# Designing a nanobody against a DUF2508 family protein

The target is a DUF2508 family protein from Defluviitalea, and the sequence used here may be just one domain of it.

Target sequence: MDLRTQWSSQYVHLDDQCLLSEIDKVKKDVESTQKWIEELENKKDSVEYLHKKMAKLAFGFAREKHQILSQEAHRRGLIS

The binding site lies on helices. It combines a hydrophobic stretch (Trp36, Leu50, Met54, Leu57, Ala58 and Phe61) with polar and charged residues such as Asp29, Ser32, His51, Glu64 and Lys65. The binder is a 124-residue nanobody (VHH) that meets this site with its three CDR loops and part of its framework.

Starting design: QVQLQESGGGLVQAGGSLRLSCAASGRTSSIYVMGWFRQAPGKEREFVAAVMWSDGRAYYADSVKGRFTISRDNAKNTVFLQMNSLKPEDTAVYYCAGLYRVSSGGTESPVGYWGKGTQVTVSS

A model of the two together, with the target as the first chain:
């Protein structure tokens, strides 16, 4: 199932405050996972570097979720 | 202490199935992503599958798509790998991997963990 389609159908039912709270939470996840990728890059010569693959997946997941939530908030006129 | 304990490995004929489990203990409220890697003799450890802990979204290496399924049970802090249609090239040590988000002073940092591995051998 396409993640965008699943998230879009869920988020149209959140009230405005819940939607904005979720956007803030996911924005922090995007920032955290981006930082994690950078930190793990410094471990290239160890098995710990391999965790970077999972951090990249987490970053992509959070970023797509943030985009979908922000699109709904923009549609409601809550953000520009 | 964080521990990742794999189980379910063994010897199986080509075309057969195995189900691997990995039970996590310690810092389990900090789990962000769980997954599986594998390492065949003489090769580098490679990604197999991962699952996002919060909502169960799964990701797969191309070589296992359609044959392997990753899932999790949040209540038991356990991640699973159902391996179907096994091939001799799937022979490897399979490692549970965990990426945890650990908070300190308001900053979240990644901490990665590995299990000790479980052998999967697929005979022709």
């Amino acid at each position: 199932m396409d993640l965008r389609t699943q998230w879009s159908s869920q988020y149209v039912h959140l009230d405005d405050q819940c939607l904005l709270s979720e956007i803030d939470k996911v924005k922090k996840d995007v920032e955290s996972t981006q930082k994690w990728i950078e930190e793990l890059e410094n471990k290239k010569d160890s098995v710990e570097y391999l965790h970077k693959k999972m951090a990249k997946l987490a970053f992509g997941f959070a970023r797509e979720k943030h985009q979908i939530l922000s699109q709904e908030a923009h549609r409601r006129g809550l953000i520009s | 202490q964080v521990q990742l304990q794999e189980s379910g490995g063994g010897l199986v004929q080509a075309g057969g199935s195995l189900r691997l489990s990995c039970a996590a203990s310690g810092r389990t409220s900090s789990i962000y992503v769980m997954g599986w890697f594998r390492q065949a003799p003489g090769k580098e450890r490679e990604f197999v599958a991962a699952v996002m802990w919060s909502d169960g979204r799964a990701y797969y290496a191309d070589s296992v798509k359609g044959r392997f399924t990753i899932s999790r049970d949040n209540a038991k802090n356990t991640v699973f790998l159902q391996m179907n249609s096994l091939k001799p090239e799937d022979t490897a040590v399979y490692y549970c991997a965990g990426l945890y988000r650990v908070s300190s002073g308001g900053t979240e940092s990644p901490v990665g963990y590995w299990g000790k591995g479980t052998q999967v051998t697929v005979s022709s």

Residues are numbered sequentially along each chain, not by an antibody scheme. Every structure and binding effect described here is computed, not measured. Each trial alters the current lead, the best design so far, and is compared with it.

## Trial 1

Problem: How does the starting design respond to Y59N + G112N, in CDR2 and CDR3 respectively?

Solution: Predicted binding is essentially unchanged, and neither substitution is kept. Binder Tyr59 rests on target Leu57, while Asn59 touches both Leu57 and Phe61. Binder Gly112 only grazes target Glu48 and His51, whereas Asn112 packs against His51 and Met54. The framework and CDR1 add contacts, but binder Met52 and Asp55 give some up, so gains and losses may cancel.

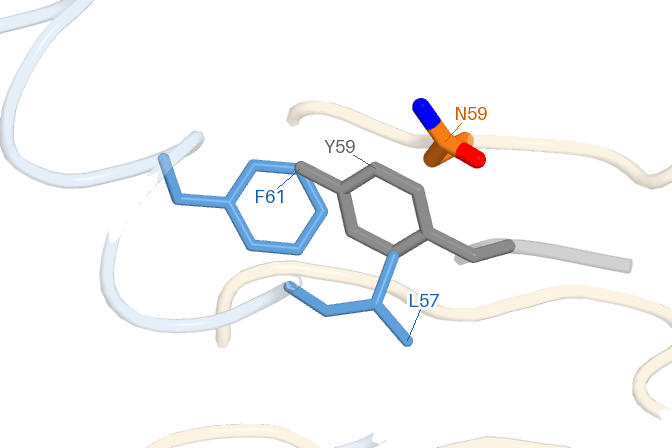
Y59N is shown beside target Leu57 and Phe61, with the old side chain in gray, the new one in orange and target residues in blue. Here and below, any dashes link polar atoms that lie close in one sampled model; a bond that most other predictions lack is treated as absent in the text.

## Trial 2

Problem: What happens when G98P puts a proline into CDR3?

Solution: Predicted binding is far weaker, and the substitution is dropped. Binder Gly98 only brushes target His51 and Met54, yet with proline the complex can no longer be modelled reliably. Proline restricts the backbone and removes its amide hydrogen, so it may disturb the shape of the loop.

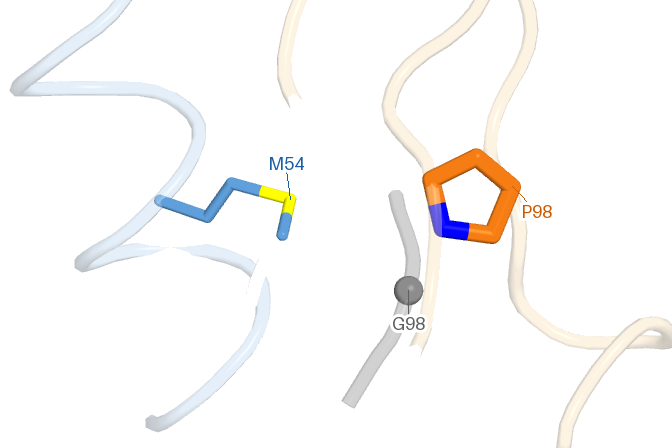
G98P is shown near target Met54.

## Trial 3

Problem: What is the effect of L99I + S109R, both in CDR3?

Solution: The pair is predicted to destabilize the complex severely and is discarded. Binder Leu99 lies against target Trp36, Met54 and Ala55, and binder Ser109 skims Trp36. The variant has no dependable binding geometry to inspect. Isoleucine's branching near the backbone or arginine's bulk and charge could be responsible, but their effects cannot be separated.

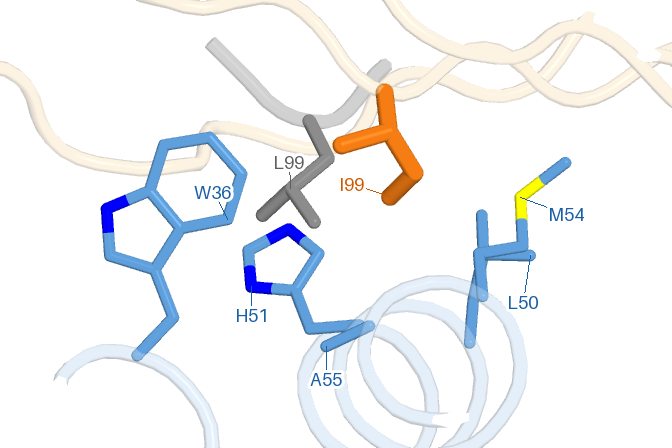
L99I is shown among target Trp36, Leu50, His51, Met54 and Ala55.

## Trial 4

Problem: How does the design fare with D55E + L99M, in CDR2 and CDR3?

Solution: It comes out ahead in the prediction and becomes the current lead. Binder Asp55 contacts target Phe61. Glu55, one methylene longer, keeps that contact, reaches Trp7 and forms a salt bridge with Lys65. The flexible binder Met99 stays on target Trp36 and exchanges leucine's contacts with Met54 and Ala55 for one with Ala58. The added charge pairing is a plausible source of the gain, although this trial isolates neither substitution.

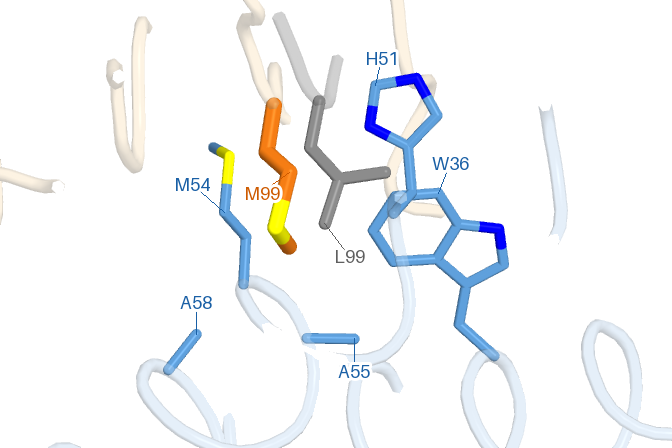
L99M is shown with target Trp36, His51, Met54, Ala55 and Ala58.

## Trial 5

Problem: What does Y113L do at the end of CDR3?

Solution: It is predicted to be harmless but no help, so tyrosine stays. Binder Tyr113 is only marginally in contact with target His51 in this model, and Leu113 hydrogen-bonds to that residue through its backbone. Such a bond needs no particular side chain, which may explain the tolerance here.

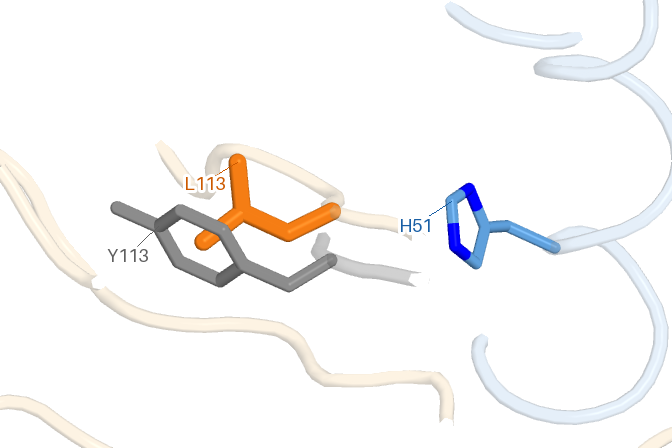
Y113L is shown next to target His51.

## Trial 6

Problem: What follows from Y32F + E108Q, in CDR1 and CDR3?

Solution: Predicted binding is stronger, and both substitutions join the current lead. Binder Phe32 covers the same target residues as tyrosine: Asp29, Thr33 and Ala58. The clearer change is at binder position 108, where glutamate places a negative charge near target Asp29. Neutral Gln108 instead hydrogen-bonds to Asp29 and Ser32, and binder Arg101 also packs against Asp29. Relief of repulsion is a likely explanation, though the substitutions are tested together.

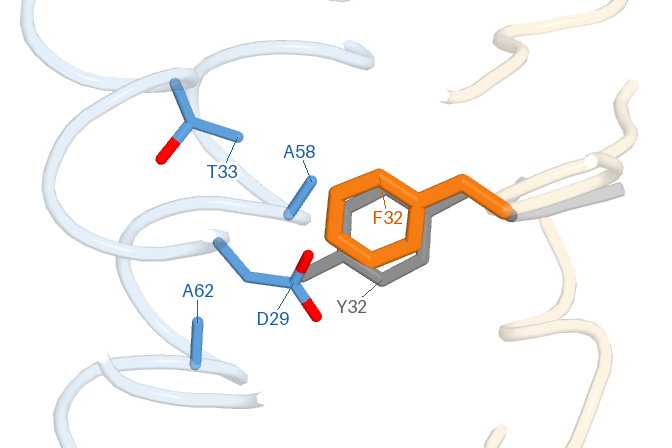
Y32F is shown with target Asp29, Thr33, Ala58 and Ala62.

## Trial 7

Problem: How does R57K + G98Q, in CDR2 and CDR3, affect the complex?

Solution: The combination is predicted to impair binding and is set aside. Binder Arg57 lies against target Leu3, Trp7 and Phe61 and forms a salt bridge with Glu64. Lysine keeps the charge but loses Trp7 and the bridge. Binder Gln98, like glycine, hardly engages target His51 and Met54. Binder Met99 also leaves target Ala58, and binder Gln108 loses its bond to target Asp29. Either substitution could be at fault.

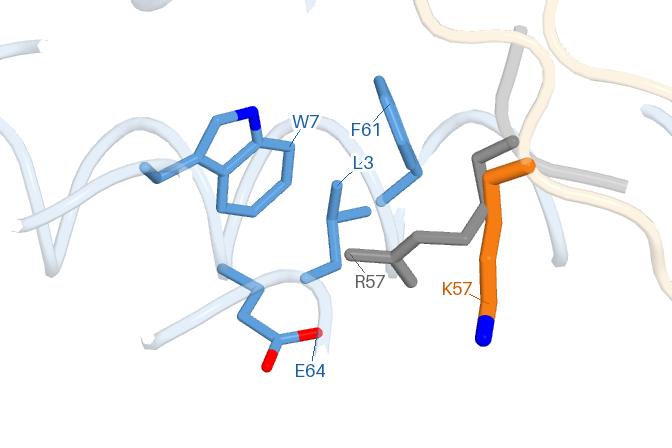
R57K is shown with target Leu3, Trp7, Phe61 and Glu64.

## Trial 8

Problem: What results from G98V + Y113R, at opposite ends of CDR3?

Solution: This variant comes out behind in the prediction, so the current lead stands. Binder Val98 remains at the fringe of target His51 and Met54, and binder Arg113 preserves the backbone bond to His51. Elsewhere, binder Ala50 gains target Met54, but binder Gln108 loses its bond to target Asp29. Every variant lacking Gly98 has fared worse, suggesting that the loop prefers glycine, although only proline is tested alone.

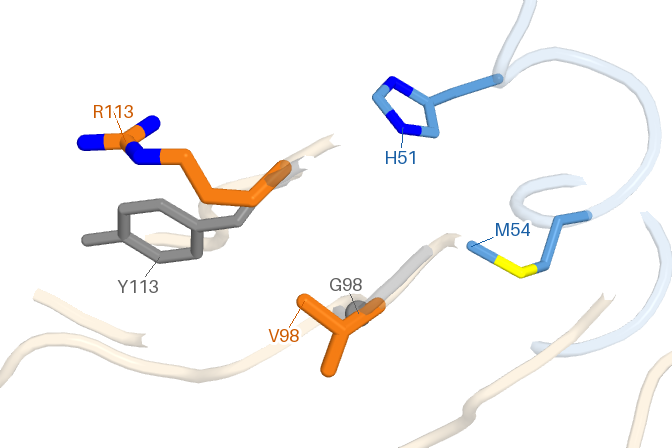
G98V + Y113R is shown near target His51 and Met54.

## Trial 9

Problem: What if F32Y + E55D restores the starting residues at these CDR1 and CDR2 positions?

Solution: Predicted binding is weaker, so Phe32 and Glu55 remain. The direct contacts do not explain why. Binder Tyr32 has the same partners as phenylalanine, and binder Asp55 retains target Phe61 and the Lys65 salt bridge while adding a hydrogen bond to Trp7. The losses appear in CDR3, where Met99 leaves target Ala55 and Ala58 and Arg101 stops packing against target Asp29.

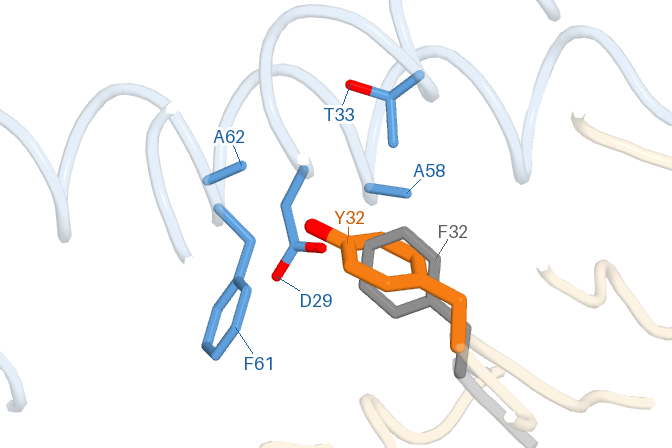
F32Y is shown with target Asp29, Thr33, Ala58, Phe61 and Ala62.

## Trial 10

Problem: What is the outcome of F32I + V111T, in CDR1 and CDR3?

Solution: The pair is predicted to be harmful and is not adopted. Binder Phe32 spans target Asp29, Thr33 and Ala58, but isoleucine only just reaches Ala58. Binder Val111 grazes target Trp36, while threonine makes no lasting contact. Binder Met99, Arg101 and Gln108 also lose interactions, despite new hydrogen bonds elsewhere. A broad aromatic ring probably fills position 32 better, though Thr111 may share the blame.

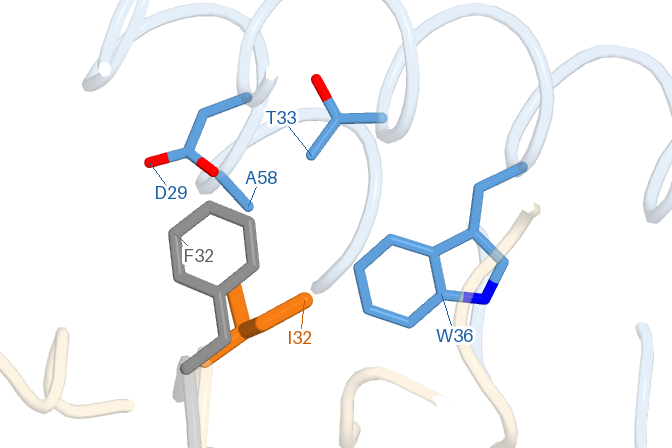
F32I is shown with target Asp29, Thr33, Trp36 and Ala58.

## Trial 11

Problem: What happens when M99L alone returns leucine to CDR3?

Solution: Predicted binding is about the same, and methionine is retained. Here binder Met99 contacts target Trp36, Met54, Ala55 and Ala58, while leucine keeps only Trp36. That shared contact may be the one that matters most. The result also suggests that Glu55 supplied much of the gain in trial 4, although the background has since changed.

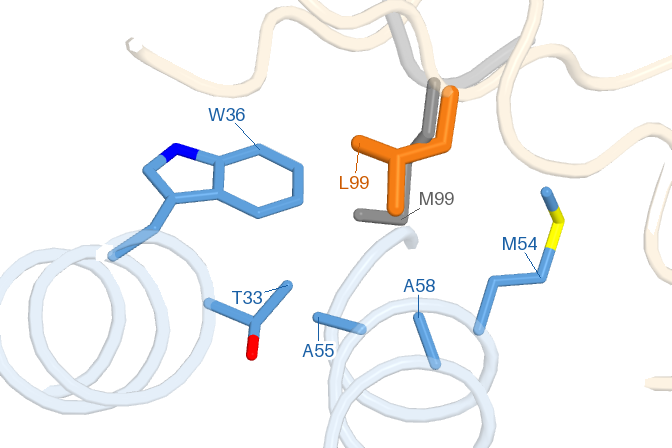
M99L is shown with target Thr33, Trp36, Met54, Ala55 and Ala58.

## Trial 12

Problem: How does Y113L in CDR3 fare now that the current lead carries Phe32 and Gln108?

Solution: It is predicted to destabilize the complex and is rejected. Both residues make the backbone bond to target His51, so the local contact offers no explanation. Further away, binder Met99 loses target Ala58, and binder Arg101 and Gln108 lose interactions with target Asp29. Tyrosine may help position CDR3 in this background, even though it was replaceable in trial 5.

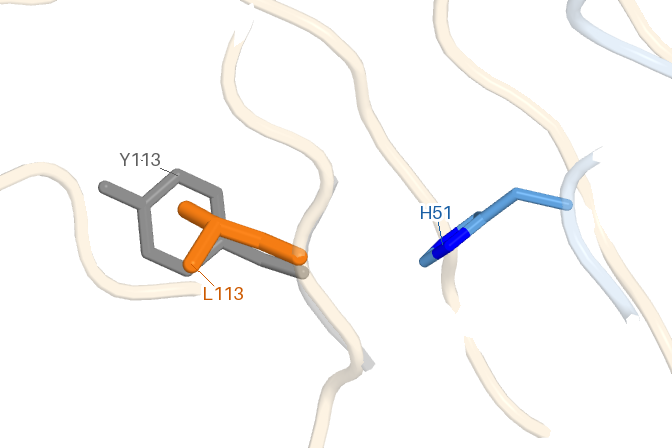
Y113L is shown beside target His51.

## Trial 13

Problem: What do the aliphatic side chains of Y59L + Q108V do in CDR2 and CDR3?

Solution: The variant falls behind in the prediction, and neither substitution is carried forward. Binder Leu59 still rests on target Leu57, though binder Phe47 loses that contact. Valine's side chain cannot make the hydrogen bonds that binder Gln108 forms with target Asp29 and Ser32, and it only brushes Ser32. Losing these bonds is a plausible cause, but Leu59 may contribute.

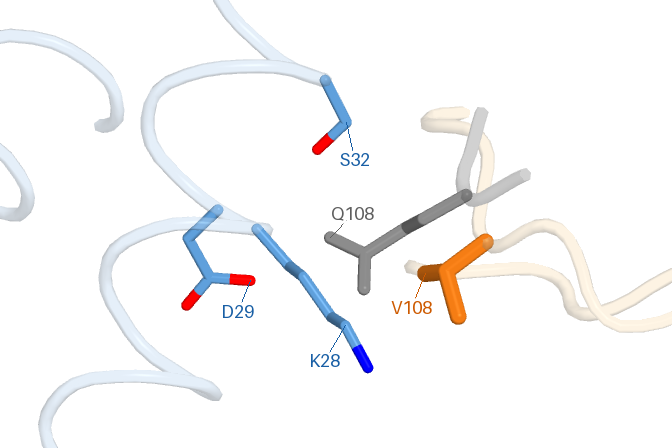
Q108V is shown with target Lys28, Asp29 and Ser32.

## Trial 14

Problem: What is the effect of P110F in CDR3?

Solution: It is predicted to improve binding and enters the current lead. Binder Pro110 lies against target Ser32, Thr33 and Trp36. Phenylalanine keeps these partners and adds a backbone hydrogen bond to Trp36. Its larger aromatic surface and less constrained backbone probably suit this patch. Binder Ala50 also gains target Met54, while binder Met52 and Arg101 lose some packing.

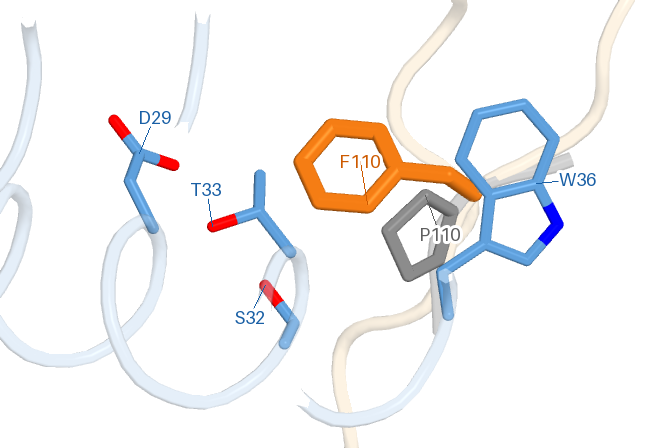
P110F is shown with target Asp29, Ser32, Thr33 and Trp36.

## Trial 15

Problem: How does R57Y + Q108Y, in CDR2 and CDR3, compare with the current lead?

Solution: It comes out level in the prediction and is not kept. Binder Tyr57 holds on to target Leu3 and Phe61 but gives up the Glu64 salt bridge. Binder Tyr108, like glutamine, packs against target Lys28 and Ser32 and hydrogen-bonds to Asp29 and Ser32, the latter now through its backbone. It also packs against Asp29 and bonds to that residue's backbone. These gains may offset the lost bridge, or both substitutions may simply be tolerated.

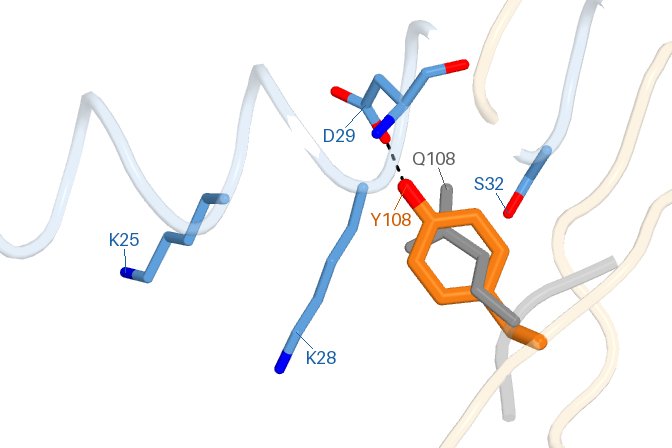
Q108Y is shown with target Lys25, Lys28, Asp29 and Ser32.

## Trial 16

Problem: What does F32Y in CDR1 do on its own?

Solution: Predicted binding hardly changes, so phenylalanine stays. Binder Tyr32 keeps target Asp29 and Ala58 but loses Thr33. Either ring appears adequate. This points toward Gln108 as the main benefit in trial 6 and Asp55 as the main cost in trial 9, though both had different backgrounds.

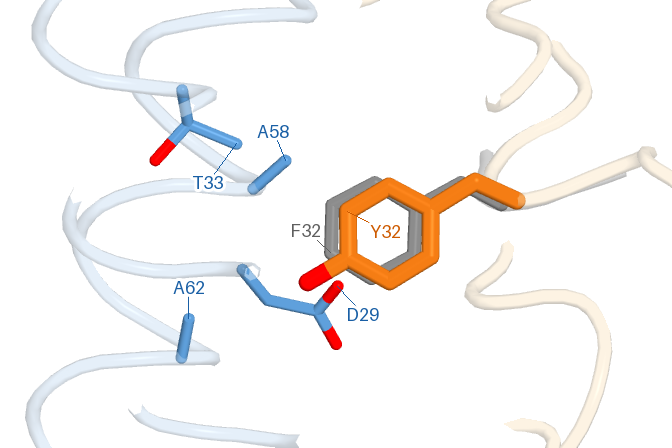
F32Y is shown alongside target Asp29, Thr33, Ala58 and Ala62.

## The final design

The best design is the lead from trial 14, carrying Y32F + D55E + L99M + E108Q + P110F. Its predicted binding is far stronger than that of the starting design, and its interface is modelled with confidence.

Final design: QVQLQESGGGLVQAGGSLRLSCAASGRTSSIFVMGWFRQAPGKEREFVAAVMWSEGRAYYADSVKGRFTISRDNAKNTVFLQMNSLKPEDTAVYYCAGMYRVSSGGTQSFVGYWGKGTQVTVSS

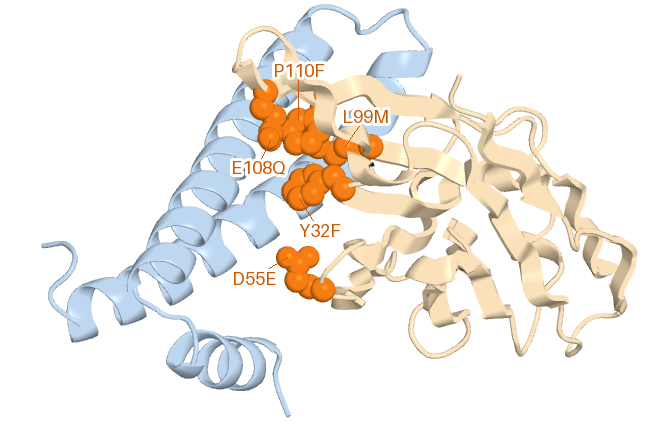
The whole final complex is shown with the target in pale blue, the binder in pale orange and the side chains that differ from the start as orange spheres.

## What this target wants from a binder

The predictions favor hydrophobic coverage of the helices with well-matched polar groups at the edges. Binder Val33, Phe37, Phe47, Ala50, Met52, Ala97 and Trp114 cover the target surface from Val47 to Phe61, although none is varied here.

Around target Thr33, Trp36 and Ala58, the predictions favor an aromatic ring at binder position 32, methionine or leucine at 99 and phenylalanine at 110, the only gain from a single substitution. Target Asp29 pairs with binder Arg101 and appears to prefer a neutral hydrogen-bonding side chain at 108, such as glutamine or possibly tyrosine. In CDR2, binder Glu55 is favored opposite target Lys65. Binder Arg57 pairs with target Glu64, though that bridge may be dispensable.

The predictions argue most clearly against proline at binder position 98 and the L99I + S109R combination. They also suggest keeping Gly98 and Tyr113 and avoiding isoleucine at 32, lysine at 57 and either an acidic side chain or valine at 108, with the caution that much of this evidence comes from paired substitutions.